# Designing a minibinder against RsfS

A tryptophan stands out from a strand of RsfS, the ribosomal silencing factor of Bacillota, amid hydrophobic side chains and acidic neighbours. What does this surface ask of an 84-residue helical minibinder?

Target sequence: MSERPLSEDKDSRELATEIAGVLVEGKAKDVTVLDVKGITLISDYFVIASGRSSTQVKALARRVLENIDTSRKVHVEGEDLGVWVLLDYGDVIVHVFRDTERAFYGLERLWGDAEKIEVRQPETN

Starting binder: MKEFLKEIEELFKEAREAEDEELGDLVEKVIKLLERFKSGDKEVDEKADKFIEEVKENLSNNKPLFMAFLRAVKRFFEEVEKNQ

In silico complex, binder last:
């Protein structure tokens, strides 16, 4: 039988990269993937992105949920306010922030020793 | 085990309502929960200690990371439950 859900076999690095791609297609700013495996107990990968407004943050989070096919339970925090939304895919944690909240929390600085996985992004600010 | 899973869910609810400046009390609660979770099993107790160490170092003023940390603690409890 070849009709198995593809997401059940998906490697967490591959999942993180796929999510980052969806965010880039959705016009998120500064999409970054951090390999935190062995550095924190929280997860294996963080995917971090910015939206320009609360409306865009919510839209980006929804875009990921609608376009990522996975059998994993996904937990969502913060969607109502849209200042920061967390999507918990287990081994991959997605953070979509407004610009000000991303700068304030500074997750990339906290994990400065983490490998950054290259994500192709359009040239925009 | 069901009590621990209930308690971690209650911490999620408290954290949703907390400001960053209020996380210190919640950090202490999760440390106590992890200390109570230790059973004498060496592997479990060592991992619980690693969670305790991590929450002390990086998370007391960063709500996004604290919320993600609580998800990881719940998964740890669930993994131990599956092996019992």
């Amino acid at each position: 039988m070849s009709e198995r859900p593809l997401s059940e076999d998906k490697d967490s690095r591959e999942l993180a990269t796929e999510i980052a791609g969806v965010l880039v297609e959705g016009k998120a700013k500064d999409v970054t993937v951090l390999d935190v495996k062995g550095i924190t107990l929280i997860s294996d990968y963080f995917v971090i992105a910015s939206g320009r407004s609360s409306t865009q943050v919510k839209a980006l989070a929804r875009r990921v949920l609608e376009n990522i096919d996975t059998s994993r339970k996904v937990h969502v925090e913060g969607e109502d306010l849209g200042v920061w939304v967390l999507l918990d895919y287990g081994d991959v944690i997605v953070h979509v922030f407004r610009d000000t909240e991303r700068a304030f929390y500074g997750l990339e600085r906290l994990w400065g020793d983490a490998e950054k996985i290259e994500v192709r992004q359009p040239e925009t600010n | 085990m069901k009590e621990f899973l209930k308690e971690i869910e209650e911490l999620f609810k408290e954290a949703r309502e907390a400001e960053d400046e209020e996380l210190g009390d919640l950090v202490e609660k999760v440390i106590k929960l992890l200390e109570r979770f230790k059973s004498g099993d060496k592997e479990v107790d060592e991992k619980a200690d690693k969670f305790i160490e991590e929450v002390k170092e990086n998370l007391s003023n960063n709500k996004p990371l604290f919320m993600a940390f609580l998800r990881a603690v719940k998964r740890f409890f669930e993994e131990v439950e599956k092996n019992q």

Every structure and every change in binding here is computed, and none is confirmed by measurement. Each candidate is made from the parent, the best design so far, and compared with it.

## P64K+R71F

Q: What do two substitutions on helix 4 do?

A: The candidate ranks worse. Binder Pro64 nestles against target Trp84, Phe97 and Tyr105; lysine meets Trp84 and Leu86 instead. Phenylalanine at 71 gives up the salt bridge to target Asp88, and the binder shifts.

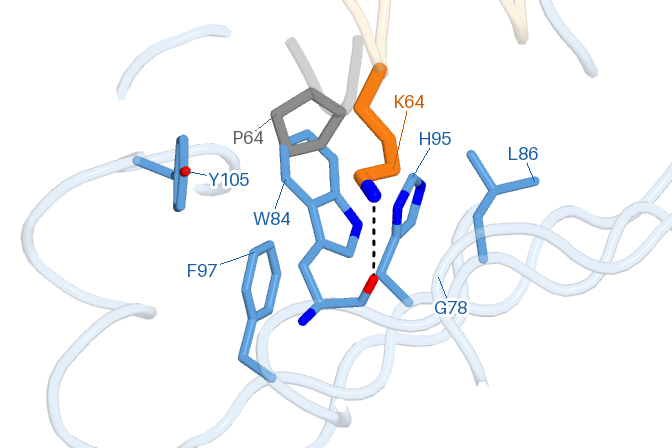
P64K by target Trp84, Phe97 and Tyr105, with the old side chain gray, the new orange and target residues blue. The close-ups each come from a single predicted structure, whose polar contacts are dashed; the text goes by what most predictions agree on, which may be fewer bonds.

## F51W+M67G

Q: What if one side chain grows and another disappears?

A: Computed binding goes down. Tryptophan keeps the contact with target Leu41, but glycine loses methionine's packing against target Glu77 and Trp84. The binder moves, breaking its Arg16 salt bridge to Glu77.

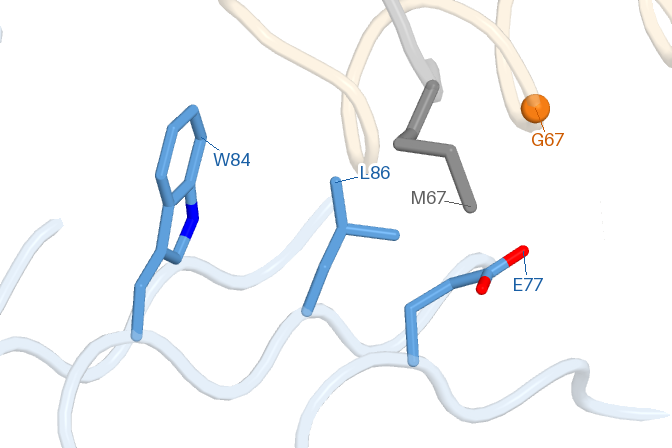
M67G by target Glu77, Trp84 and Leu86.

## R16N+F51Q+F69V

Q: How do three smaller side chains fare?

A: The modelled interface deteriorates. Positions 51 and 69 still meet target Leu41 and Ile42, respectively, but neutral asparagine loses the salt bridge to target Glu77, and the pose changes.

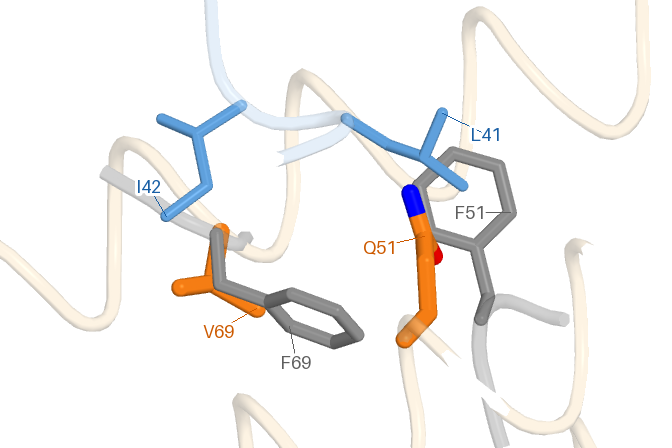
F51Q+F69V by target Leu41 and Ile42.

## E54W+A68Y

Q: What happens with two new aromatic rings?

A: The candidate ranks far worse, with no reliable placement. In the parent, Glu54 hydrogen-bonds to target Thr40 and the Leu41 backbone, while Ala68 grazes target Ile42, Leu86 and Ile93. Lost bonds or crowding could be responsible.

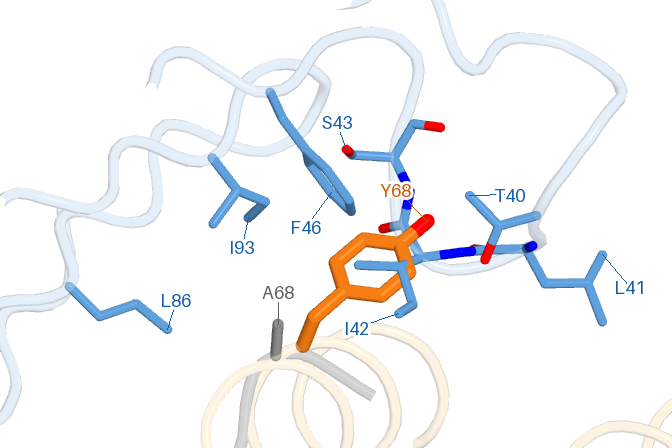
A68Y laid onto the parent's pose, by target Ile42, Leu86 and Ile93.

## F69L+A72Y

Q: Suppose the ring moves one helical turn along?

A: Binding becomes far less likely, by the model, and the pose is uncertain. Both original residues rest against target Ile42, where tyrosine may need more room than alanine leaves.

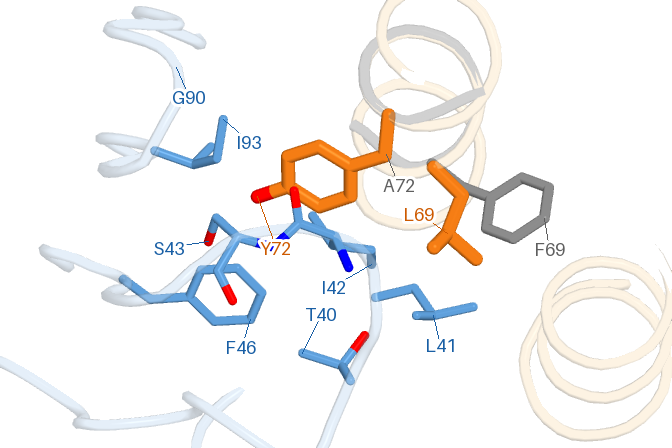
F69L+A72Y laid onto the parent's pose, by target Ile42 and Gly90.

## E57G+S60K+R71H

Q: What about two loop substitutions and a histidine?

A: The modelled interface improves, and this becomes the parent. Binder His71 still lies against target His75 and Asp88, trading the Asp88 salt bridge for a hydrogen bond to target Glu77. Its compact polar ring may suit this acidic patch, though the loop substitutions, without steady target contacts, could also contribute.

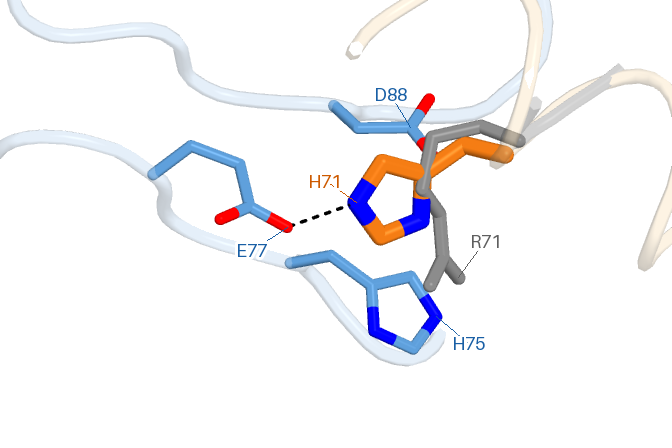
R71H by target His75, Glu77 and Asp88.

## F12N+K63I

Q: What if one position turns polar and another hydrophobic?

A: The pair is predicted to be deleterious. Binder Asn12 gains a hydrogen bond to target Glu77, but isoleucine loses lysine's packing against target Trp84, and binder Asp20 lets go of target Tyr105.

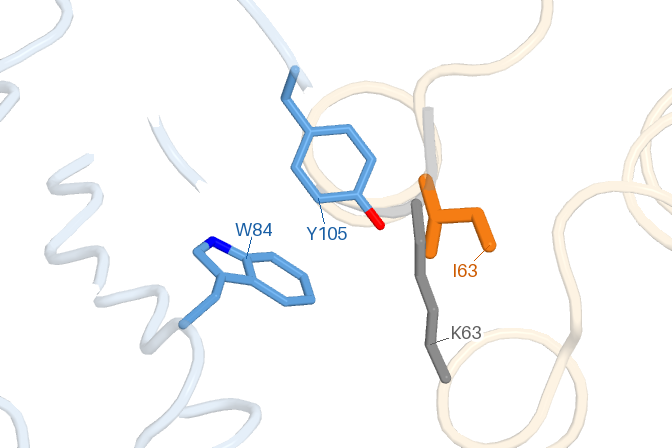
K63I by target Trp84 and Tyr105.

## M67F+H71Y+R75Y

Q: How does an aromatic stripe along helix 4 fare?

A: It ranks worse, despite added packing against target Trp84 and Glu77. Tyrosine at 75 hydrogen-bonds to target Asp88 but lacks arginine's salt bridge there and its bonds to the backbone of target Ile42 and Gly90. Those losses may outweigh the gains.

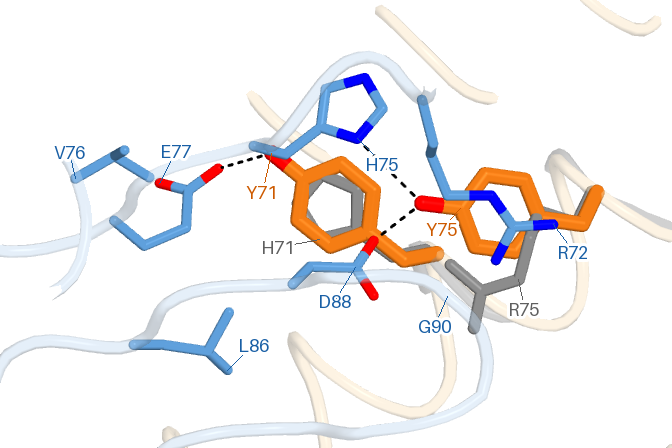
H71Y+R75Y by target His75, Glu77, Asp88 and Gly90.

## R16V+N58L+A68R

Q: What follows from two hydrophobic substitutions and a new arginine?

A: Computed binding goes down sharply, leaving no dependable pose. Valine cannot form the salt bridge to target Glu77, and binder Arg68 would bring bulk and charge among hydrophobic residues. The contact of binder Asn58 with target Leu110 may suffer too.

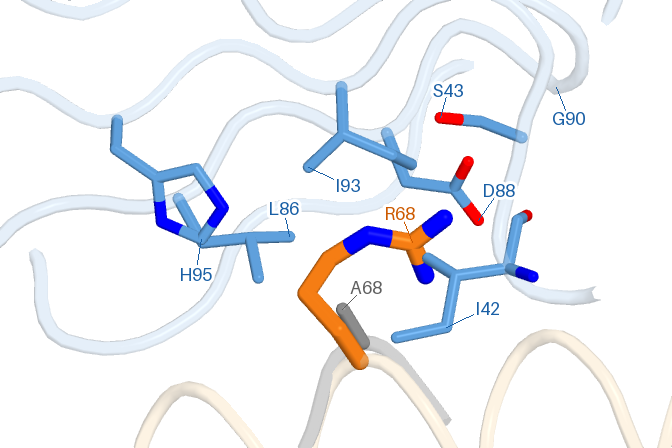
A68R laid onto the parent's pose, by target Ile42, Leu86 and Ile93.

## A68W+F69I

Q: What if position 68 grows while its neighbour shrinks?

A: The candidate ranks far worse and cannot be placed reliably. Binder Phe69's contact with target Ile42 may matter, but three bulky replacements for Ala68 now share this result, suggesting a tight space.

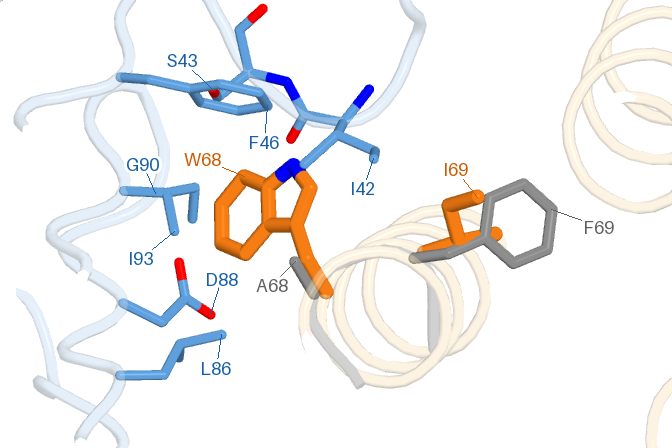
A68W+F69I laid onto the parent's pose, by target Ile42, Leu86 and Ile93.

## R16S+P64S

Q: What do two serines do?

A: The modelled interface deteriorates greatly. The salt bridge to target Glu77 goes, as does proline's packing against target Trp84, Phe97 and Tyr105. A small hydroxyl group probably offers those rings too little nonpolar surface.

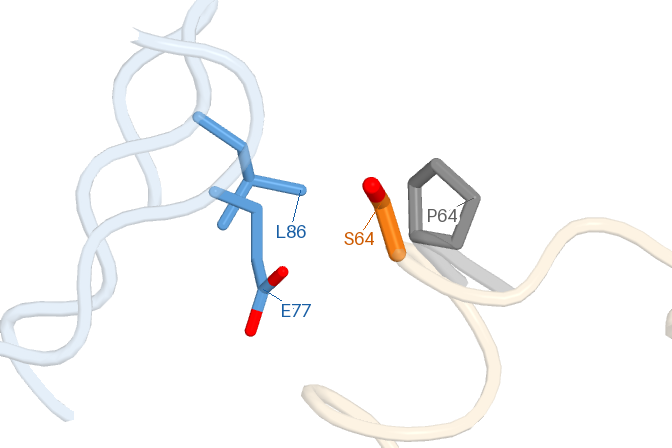
P64S by target Glu77 and Leu86, with the parent laid onto the new pose.

## E35Q+E54L+P64A

Q: What comes of replacing two glutamates and the proline?

A: The set is predicted to be strongly deleterious, with no trustworthy pose. Leucine cannot make binder Glu54's side-chain hydrogen bonds, and alanine offers the target's aromatic cluster less surface than proline. Binder Glu35 has no steady contact to lose.

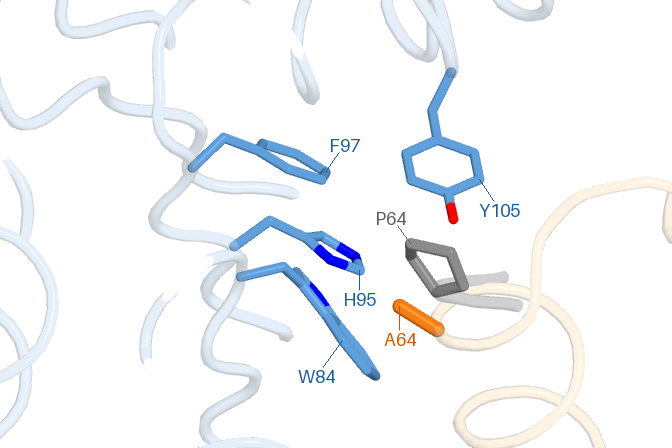
P64A laid onto the parent's pose, by target Trp84, Phe97 and Tyr105.

## R16Y+N62S+F69N

Q: How do three uncharged polar replacements fare?

A: They rank far worse. Position 16 swaps its salt bridge for a hydrogen bond to target Asp80, and binder positions 62 and 20 both lose their bonds to target Tyr105. Binder Asn69 still meets target Ile42, though an amide probably suits it poorly.

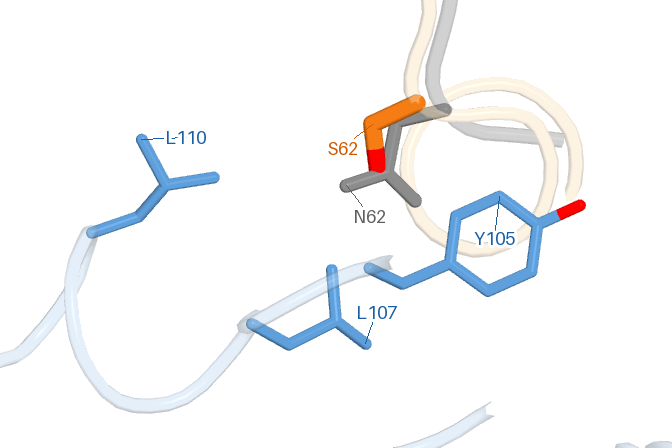
N62S by target Tyr105, Leu107 and Leu110.

## L5F+K6E

Q: What about substitutions early in helix 1?

A: Computed binding goes up, and both carry forward. Neither position steadily touches the target before or after, so contacts do not explain the gain.

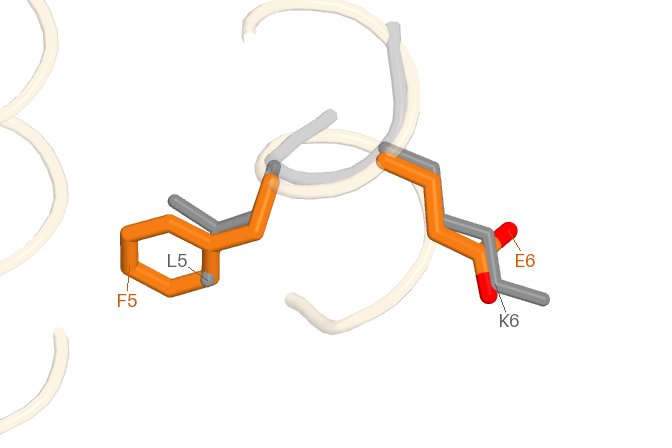
L5F+K6E, with no target residue near enough to draw.

## N61H+K74E

Q: What do a loop histidine and a charge reversal bring?

A: They are predicted to be roughly neutral, and the parent stays. Position 61 stops brushing target Tyr105, position 74 starts brushing target His75, and binder Lys63 leaves target Trp84.

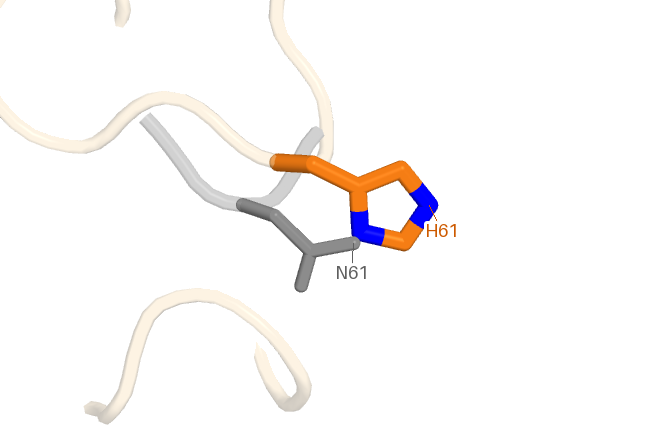
N61H, with no target residue near enough to draw.

## D20L+K63I

Q: Suppose two charged residues become hydrophobic?

A: The candidate is less likely to bind, by the model. Leucine meets target Phe104 but gives up aspartate's hydrogen bond and packing with target Tyr105. Isoleucine again loses the contact with target Trp84.

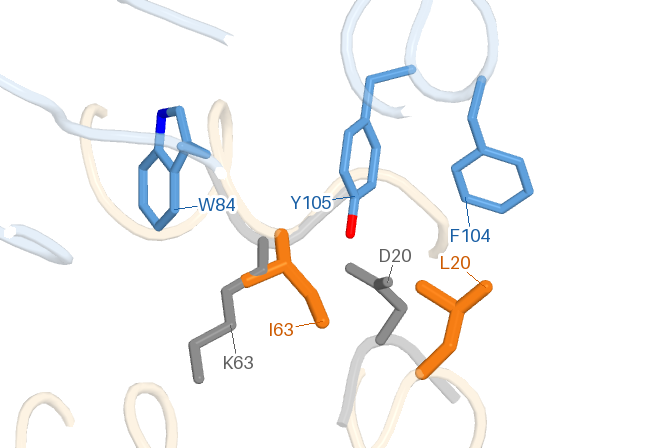
D20L+K63I by target Trp84, Phe104 and Tyr105.

## L65I+H71S+R75F

Q: How does helix 4 respond to this trio?

A: Computed binding goes down steeply. Isoleucine keeps leucine's partners, target Phe46, Leu107 and Trp111, while serine bonds to target Asp88 instead of Glu77. Phenylalanine forfeits binder Arg75's salt bridge and hydrogen bonds, a plausible part of the cost.

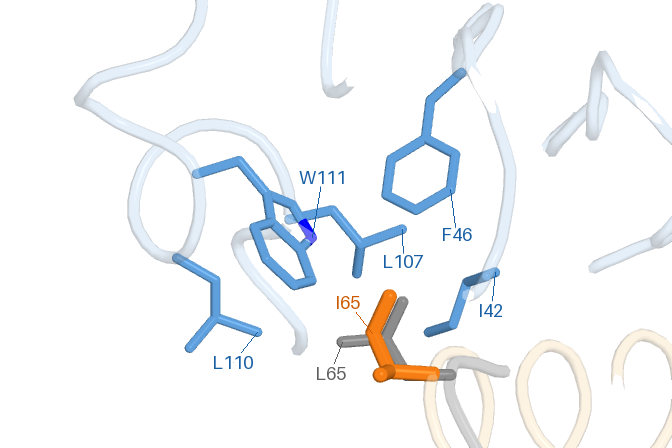
L65I by target Phe46, Leu107 and Trp111.

## D20R+H71F

Q: What if a charge reversal accompanies a different ring?

A: The modelled interface deteriorates. Arginine rests on target Phe104, losing the bond to Tyr105. Phenylalanine adds contact with target Leu86 but cannot hydrogen-bond to Glu77. Packing seems a poor exchange for these polar links.

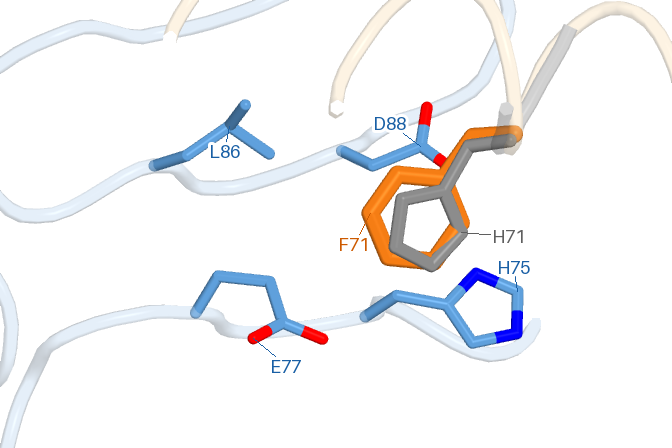
H71F by target His75, Glu77, Leu86 and Asp88.

## V44I+V55A

Q: What does resizing two valines in helix 3 do?

A: The pair is predicted to be beneficial and is kept. Neither position has a steady target contact, while binder Lys63 and Leu65 lose packing against target Trp84 and Phe46, respectively. The contacts leave this gain unexplained.

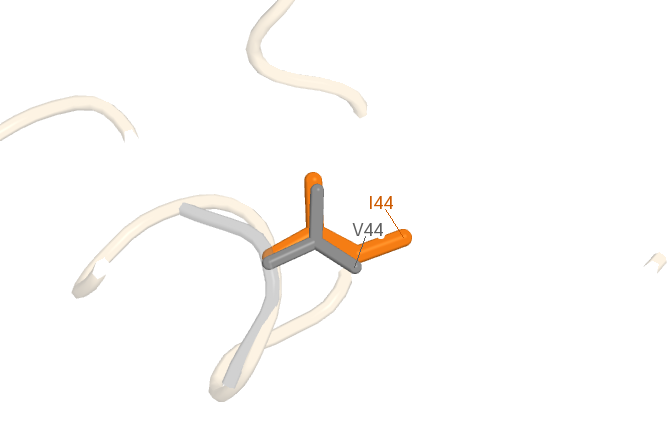
V44I, with no target residue near enough to draw.

## L5F+K6E+V44I+V55A+E57G+S60K+R71H

These substitutions make the best design overall, which ranks far better than the start and has a confidently predicted interface.

Final binder: MKEFFEEIEELFKEAREAEDEELGDLVEKVIKLLERFKSGDKEIDEKADKFIEEAKGNLKNNKPLFMAFLHAVKRFFEEVEKNQ

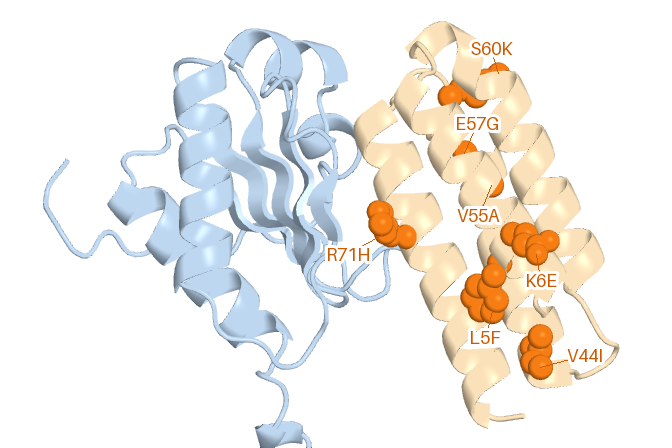
The final complex, with the target pale blue, the binder pale orange and substituted side chains as orange spheres.

So what does RsfS want? The predictions favor a hydrophobic centre on binder helix 4: Pro64 against target Trp84, Phe97 and Tyr105, Met67 against target Trp84, and binder Leu65, Phe69 and Ala72 around target Ile42. Beside it, binder Phe51 covers target Leu41.

Around this centre, they favor matched polar groups. Binder Arg16, His71 and Arg75 offer positive charge or hydrogen bonds to target Glu77 and Asp88. Binder Asp20 and Asn62 bond to target Tyr105, and binder Glu54 to target Thr40 and Leu41.

No substitution is tested alone, so each preference is an inference. With that caution, the predictions favor exploring positions away from the interface, while avoiding bulk at binder positions 68 and 72, the loss of Pro64, and hydrophobic replacements for the polar anchors.